The target is the anti-restriction nuclease.

Target sequence: MIIDSQSVVQYTIKIDILEELYKFLPNLYYSIVNELVEELHLENNDFLIGTYKDLSKAGYFYVIPAPGKSIDDVLKTIMIYVHDYEIEDYFE

Starting antibody Fv, numbered sequentially along each chain: VH: EVQLVESGGGLVQPGGSLRLSCAASGFTKPPGQMHWVRQSPGKGLEWVARIGVHSGSTRYADSVKGRFTISADTSKNTAYLQMNSLRAEDTAIYYCSRVSFSYGGALAYWGQGTLVTVSS VL: DIQMTQSPILLSASVGDRVTITCRASQDINNNLAWYQQRTNGSPRLLIYSASSLASGVPSRFSGSRSGTDFTLTISSLQPEDEADYYCQQNYGLTWTFGAGTKVEIK

In silico complex, binder last:
Amino acid sequence: MIIDSQSVVQYTIKIDILEELYKFLPNLYYSIVNELVEELHLENNDFLIGTYKDLSKAGYFYVIPAPGKSIDDVLKTIMIYVHDYEIEDYFE
Amino acid sequence: EVQLVESGGGLVQPGGSLRLSCAASGFTKPPGQMHWVRQSPGKGLEWVARIGVHSGSTRYADSVKGRFTISADTSKNTAYLQMNSLRAEDTAIYYCSRVSFSYGGALAYWGQGTLVTVSS
Amino acid sequence: DIQMTQSPILLSASVGDRVTITCRASQDINNNLAWYQQRTNGSPRLLIYSASSLASGVPSRFSGSRSGTDFTLTISSLQPEDEADYYCQQNYGLTWTFGAGTKVEIK
């Protein structure tokens, strides 16, 4: 999908469990996030996702849905992929 | 006790098909990722495939891409490897393995393996 | 694919010797490297994760280190039960690869 320079909406989202992972295991955080972003792009064509380089933004992502795609549906998709990593079980 | 148990290995002709199973037990939650690794005398250990069980995302080694399919049934805590168009070089012991993210995503759990022999 | 060049292929040493096995990655993989031990007729066993972290239950004579894309497994004082094959493995990319393996024999 190629979007003209008009009608682009960028969201900033925070994934709390990934922010927590960074606090305790930053090397694992970067490995998981790099893989997650790459997988989401390979498997999905209806949004862009990326990270911020600022370290105070660990756990934050920019998300740009394609025209007509709901941010809520995109977030559901992202969280399905996050669940493959079992991060919640690590902290229990 | 945590266990991974492979099954379904055997003798098969070149061009044939075989389906391996990997049953997981003793884990408190279904695994989020499952892997297959094979071992042959000429090549040692070779990573074959993985599946993210929630997303359905799959990855394959180039040597098996298009011939092998990994799948999972979370209700049974079981991963499968469907092997089609088998070749002599696919002869190996096939292990299933599970990552541990507390061990940096390394393969911390291994089954005992199941032997697949592809011979005329 | 990220290639892992492991050396030596065969290592013969005496009990008590310091043993060193190396792997080189074909690109930067950060610390995403694991070492596995496999005894005769056994399944692989995780020894080292994240290049230098010791897995639970692994004797302290095993250690791992990294210098750039060069990784080293060291056994500080070889024991009879350490006779095994050893493999490095990168878990950085979407496809994972192992080194060719090192057979460690007791003289």

All structures and binding effects here are computed predictions, not experimental measurements.

Trial 1 combines VH S55P/F101Y with VL N32R. VH S55 rests against target Y81 and hydrogen-bonds to target D84, VH F101 lies against target I32, Y85 and E86, and VL N32 grazes target S31. Predicted affinity is lower than for the starting design, which remains the working design. No reliable pose emerges, but proline lacks both serine's hydroxyl and its backbone NH, so the bonds to target D84 may suffer.

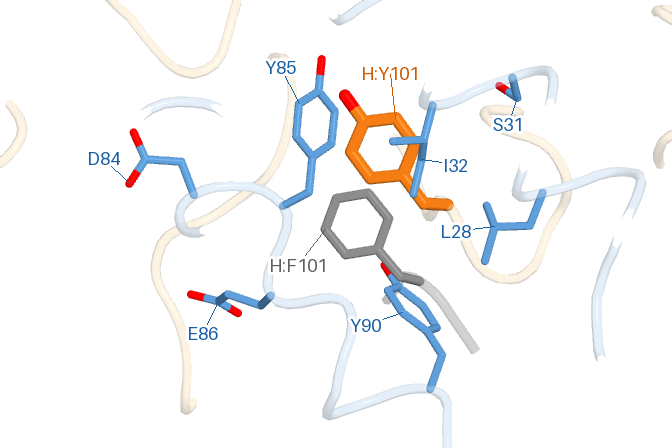
VH F101Y near target I32, Y85 and E86, with the old side chain gray, the new one orange and target residues blue. These views use one predicted model apiece and draw its polar contacts as dashes; only those that persist from model to model count as bonds in the text.

Trial 2 makes VH G32Q/V53L, at residues whose backbones hydrogen-bond to target E86 and D84, respectively. The pair underperforms in silico and is dropped. Its placement is uncertain; larger side chains could push these backbones away from their partners.

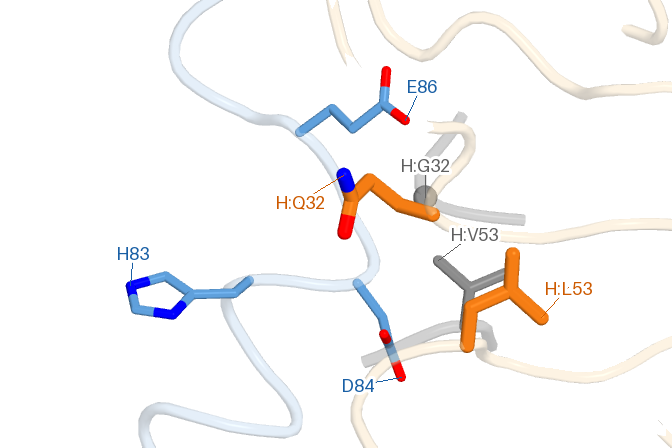
VH G32Q/V53L beside target H83, D84 and E86.

In trial 3, VH G32A/S57G replaces the glycine bonded to target E86 and a serine hydrogen-bonded to target E39. The modelled interaction gets weaker, and no dependable structure results. Losing the hydroxyl may be costly, or even a methyl group may disturb the loop at VH 32.

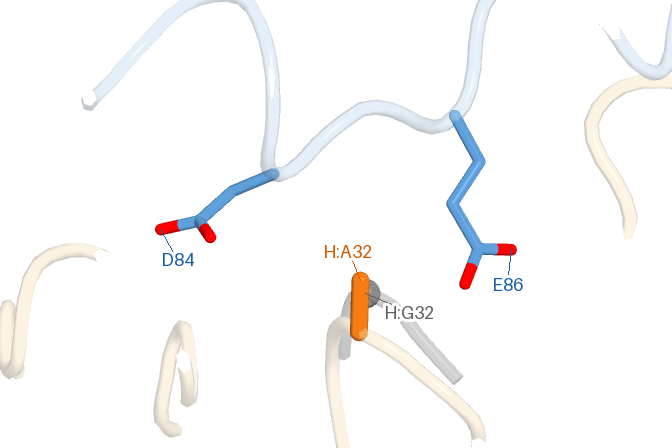
VH G32A with target D84 and E86.

Trial 4 joins VH G32R/R50N to VL L94K. Besides the glycine at target E86, this involves VH R50, which forms salt bridges with target E35 and E39, and VL L94, which leans on target E35 and E38. The set is predicted to weaken binding. The new contacts cannot be trusted, but positive charge added elsewhere probably cannot replace a well-placed arginine.

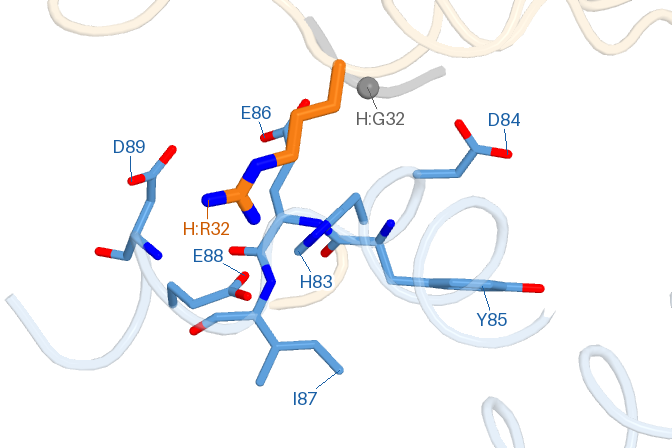
VH G32R overlaid on the working design's pose, near target D84, E86 and D89.

Trial 5 tests VH R50Y/S55L/R59V. The arginines pair with target E35, E39 and E43, while the serine bonds to target D84. Predicted affinity is lower, with no convincing pose. All three swaps remove partners for acidic side chains, a plausible cost that cannot be assigned to any one of them.

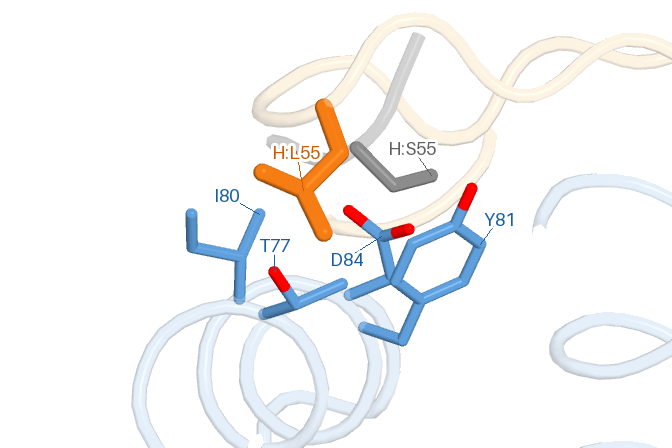
VH S55L overlaid on the working design's pose, beside target I80, Y81 and D84.

Trial 6, VH R50H/F101R, changes the arginine bridging target E35 and E39 and the ring against target I32, Y85 and E86. It underperforms in silico and cannot be placed reliably. Histidine, shorter and mostly neutral, is unlikely to hold both glutamates, and arginine may suit the partly hydrophobic surroundings of VH 101 poorly.

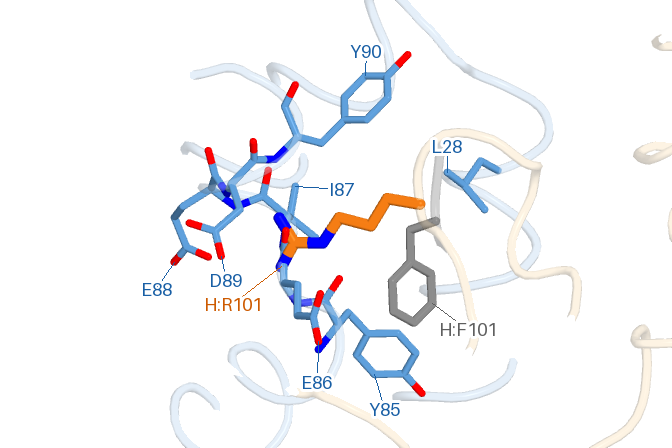
VH F101R overlaid on the working design's pose, among target L28, Y85, E86 and Y90.

Trial 7 pairs VH R98Y with VL L94D. The arginine makes a salt bridge to target E86, and the leucine contacts target E35 and E38. The modelled interaction gets weaker, so the starting design still stands. The geometry is unresolved, but removing a positive charge and adding a negative one near glutamates is probably unfavorable.

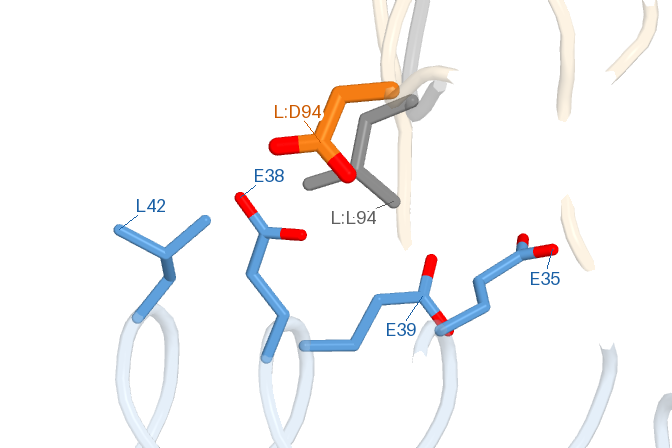
VL L94D overlaid on the working design's pose, facing target E35, E38 and E39.

Trial 8 makes VH R59V/F101V, replacing the arginine paired with target E43 and the ring against target I32, Y85 and E86. Predicted affinity is much higher, and this becomes the working design. VH V101 now sits against target L28, E86 and Y90, while VH V59 only brushes target E39. VH Q33 gains contact with target Y85 and a backbone hydrogen bond to target E86, and VH S55 reaches target I80, although VH S102 leaves target Y90. The smaller residue at VH 101 may let nearby loops settle closer, though neither swap is tested alone.

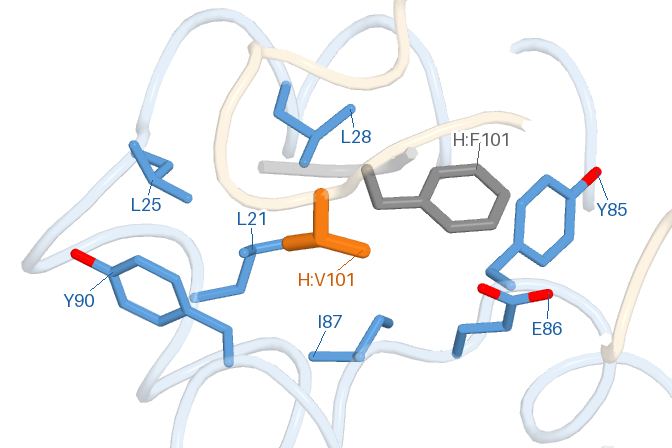
VH F101V among target L28, Y85, E86 and Y90.

Trial 9 introduces VH K29H/R50H. In the working design, the lysine forms a salt bridge with target E92, and the arginine with target E35 and E39. The swaps are predicted to weaken binding greatly. No credible pose is found; histidine probably lacks the charge and reach to maintain these bridges.

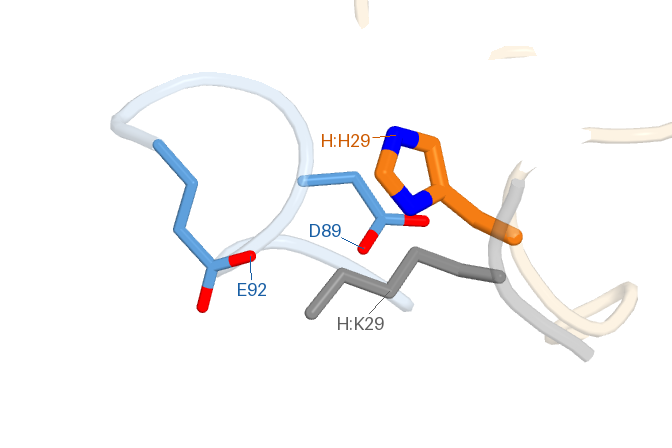
VH K29H overlaid on the working design's pose, near target D89 and E92.

Trial 10 is VH S55G/S57D/T58I. VH S55 bonds to target D84 and touches target I80 and Y81, VH S57 bonds to target E39 and also touches that tyrosine, and VH T58 skims target E43. The variant underperforms heavily in silico, leaving its contacts uncertain. Glycine removes a bonding hydroxyl, and aspartate likely repels target E39.

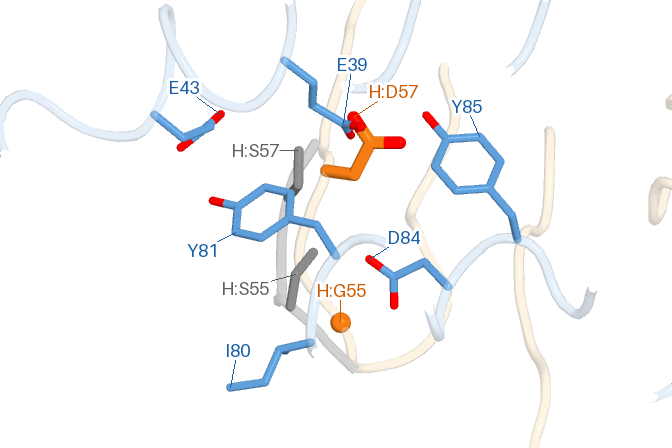
VH S55G/S57D overlaid on the working design's pose, with target E39, Y81 and D84.

Trial 11 combines VH V101Y with VL N31P/G93L. The valine contacts target L28, E86 and Y90, the asparagine hydrogen-bonds to target N27, and the glycine lightly touches target N34 and E35. Predicted affinity is lower. The tyrosine adds target I32 and Y85 but loses target Y90, the proline touches target N27 without bonding, and the leucine finds no stable partner. VL Y92 also loses its backbone bond to target N34. The missing hydrogen bonds may outweigh the added packing.

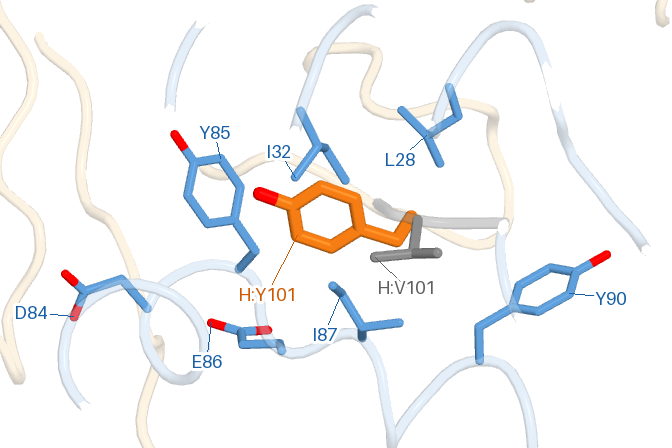
VH V101Y among target L28, I32, Y85 and Y90.

Trial 12 makes VH V99S and VL L94Y. The valine scarcely reaches target E86, while the leucine lies along target E38 and E39. The modelled interaction gets weaker. The serine stays marginal, the tyrosine extends to target L42, and VH S57 and T58 gain hydrogen bonds to target E43. However, the backbone bonds from VH Q33 to target E86 and from VL Y92 to target N34 disappear, suggesting a shift that costs more than it gains.

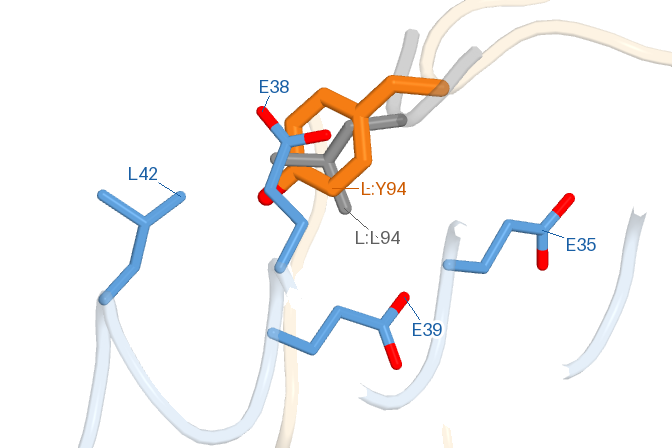
VL L94Y beside target E38, E39 and L42.

Trial 13 couples VL L94Y, at the same leucine, with VH H54G. The histidine rests on target H83 and D84 and bonds to the latter through its backbone. Predicted affinity is far lower, and no pose is dependable. Since the other trial with VL L94Y retains a pose, losing histidine's packing or loosening its loop probably adds to the damage.

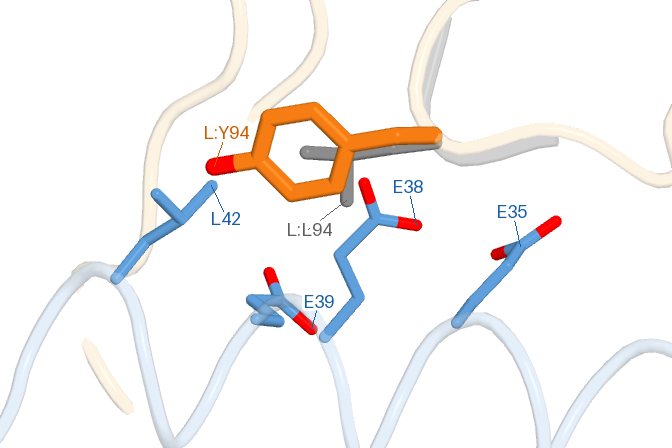
VL L94Y overlaid on the working design's pose, near target E35, E38, E39 and L42.

Trial 14, VH G32P/S57M, alters the residues hydrogen-bonded to target E86 and E39, respectively. It is predicted to weaken binding sharply, so the trial 8 design stays. Without a reliable structure the cause is tentative: proline removes a backbone NH and restricts the loop, and methionine may be too bulky.

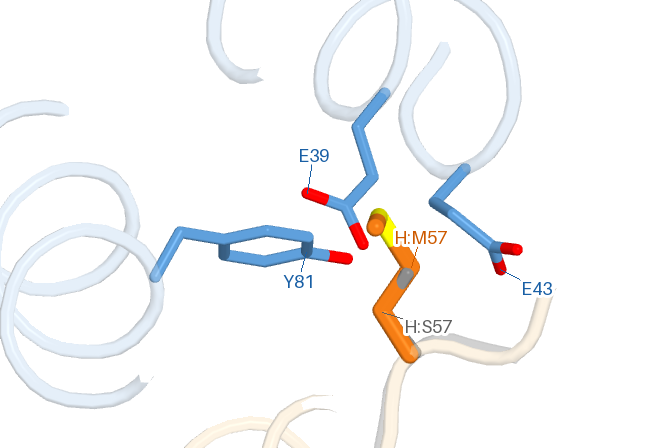
VH S57M overlaid on the working design's pose, beside target E39, E43 and Y81.

Trial 15 combines the reversal VH V59R with VL N30R. The valine only grazes target E39, as the asparagine does target N27 and Y30. The variant outperforms the working design in silico, and both swaps are kept. VH R59 regains its salt bridge to target E43, VL R30 lies against target Y30, and VL Y92 meets target S31, while VH Q33 and S55 lose some packing. Both arginines may help, which suggests that the gain in trial 8 owes more to VH F101V than to removing VH R59.

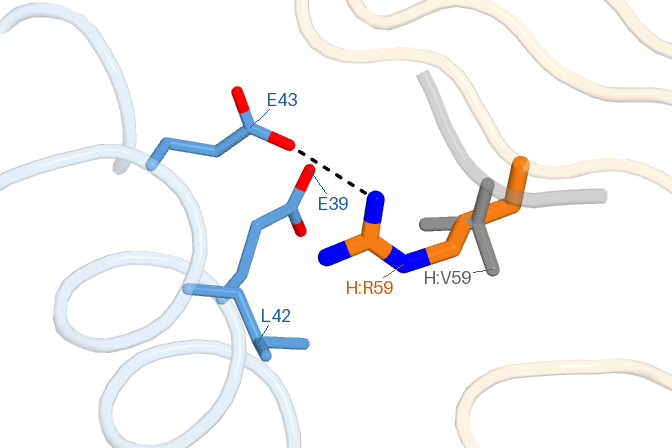
VH V59R with target E39, L42 and E43.

Trial 16 tests VH H54Y with VL R30N. The histidine contacts target I80, H83 and D84, and the arginine contacts target Y30. Predicted affinity is lower, and neither swap is kept. The tyrosine preserves the backbone bond to target D84 but loses target I80, the asparagine makes only glancing contact, and VL Y92 leaves target S31. Reduced packing on either chain could be responsible.

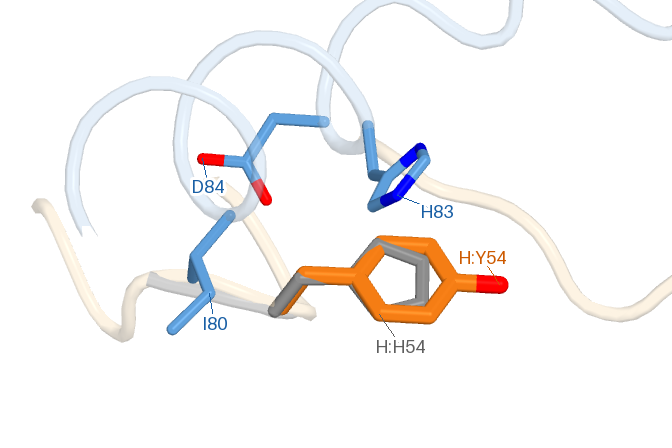
VH H54Y against target I80, H83 and D84.

Trial 17 brings together VH S57A and VL N32L/Y92F. The serine hydrogen-bonds to target E39, the asparagine brushes target N27, L28 and S31, and the tyrosine rests on target S31. The modelled interaction gets much stronger, and all three swaps enter the working design. VH A57 still touches target E39 without the hydrogen bond, VL L32 fits against target N27 and L28, and VL F92 makes a backbone bond to target S31 as VL N91 loses one. VL R30 and N31 both gain hydrogen bonds to target N27, while VH V101 gives up target L28. A snugger VL fit is a likely explanation, although the swaps' contributions cannot be separated.

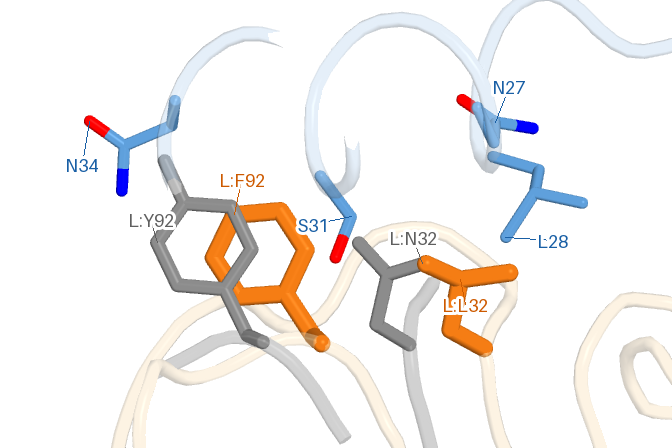
VL N32L/Y92F beside target N27, L28, S31 and N34.

The trial 17 design is the best overall, with far higher predicted affinity than the start. It carries VH S57A/F101V and VL N30R/N32L/Y92F.

Final design: VH: EVQLVESGGGLVQPGGSLRLSCAASGFTKPPGQMHWVRQSPGKGLEWVARIGVHSGATRYADSVKGRFTISADTSKNTAYLQMNSLRAEDTAIYYCSRVSVSYGGALAYWGQGTLVTVSS VL: DIQMTQSPILLSASVGDRVTITCRASQDIRNLLAWYQQRTNGSPRLLIYSASSLASGVPSRFSGSRSGTDFTLTISSLQPEDEADYYCQQNFGLTWTFGAGTKVEIK

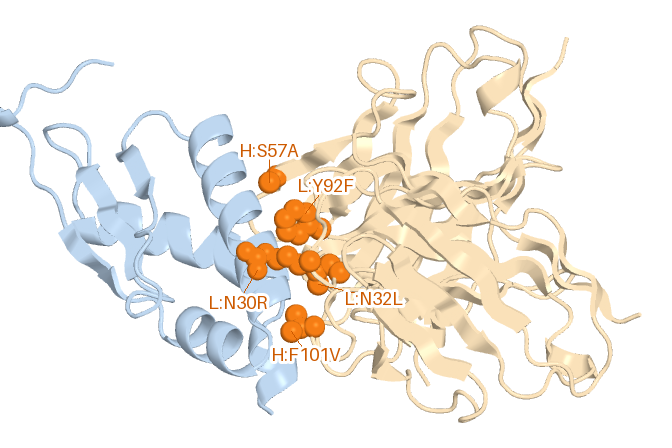
The whole final complex, with the target pale blue, the binder pale orange and side chains that differ from the start as orange spheres.

The predictions favor a binder that meets this target's acidic residues with long, positive side chains: VH K29 at target D89 and E92, VH R50 at target E35 and E39, and VH R98 at target E86. VH R59, which ends up paired with target E39, appears useful but dispensable.

They also favor preserving the backbone hydrogen bonds from VH G32 and Q33 to target E86, and from VH V53, H54 and S55 to target D84. That argues for glycine at VH 32, histidine at VH 54 and serine at VH 55, with a small, uncharged side chain nearby at VH 57.

For packing, the preferred set is a compact valine at VH 101 against target Y90, leucine at VL 32 against target N27 and L28, and leucine at VL 94 along target E35 and E38. VL R30 and N31 supply polar partners for target N27, and VL F92 offers its backbone to target S31.

Because every trial changes several residues, these preferences are inferences. With that caution, the predictions argue against replacing VH R50, enlarging VH G32, placing aspartate beside the target's glutamates, and putting tyrosine or charged residues at VH 101 or VL 94.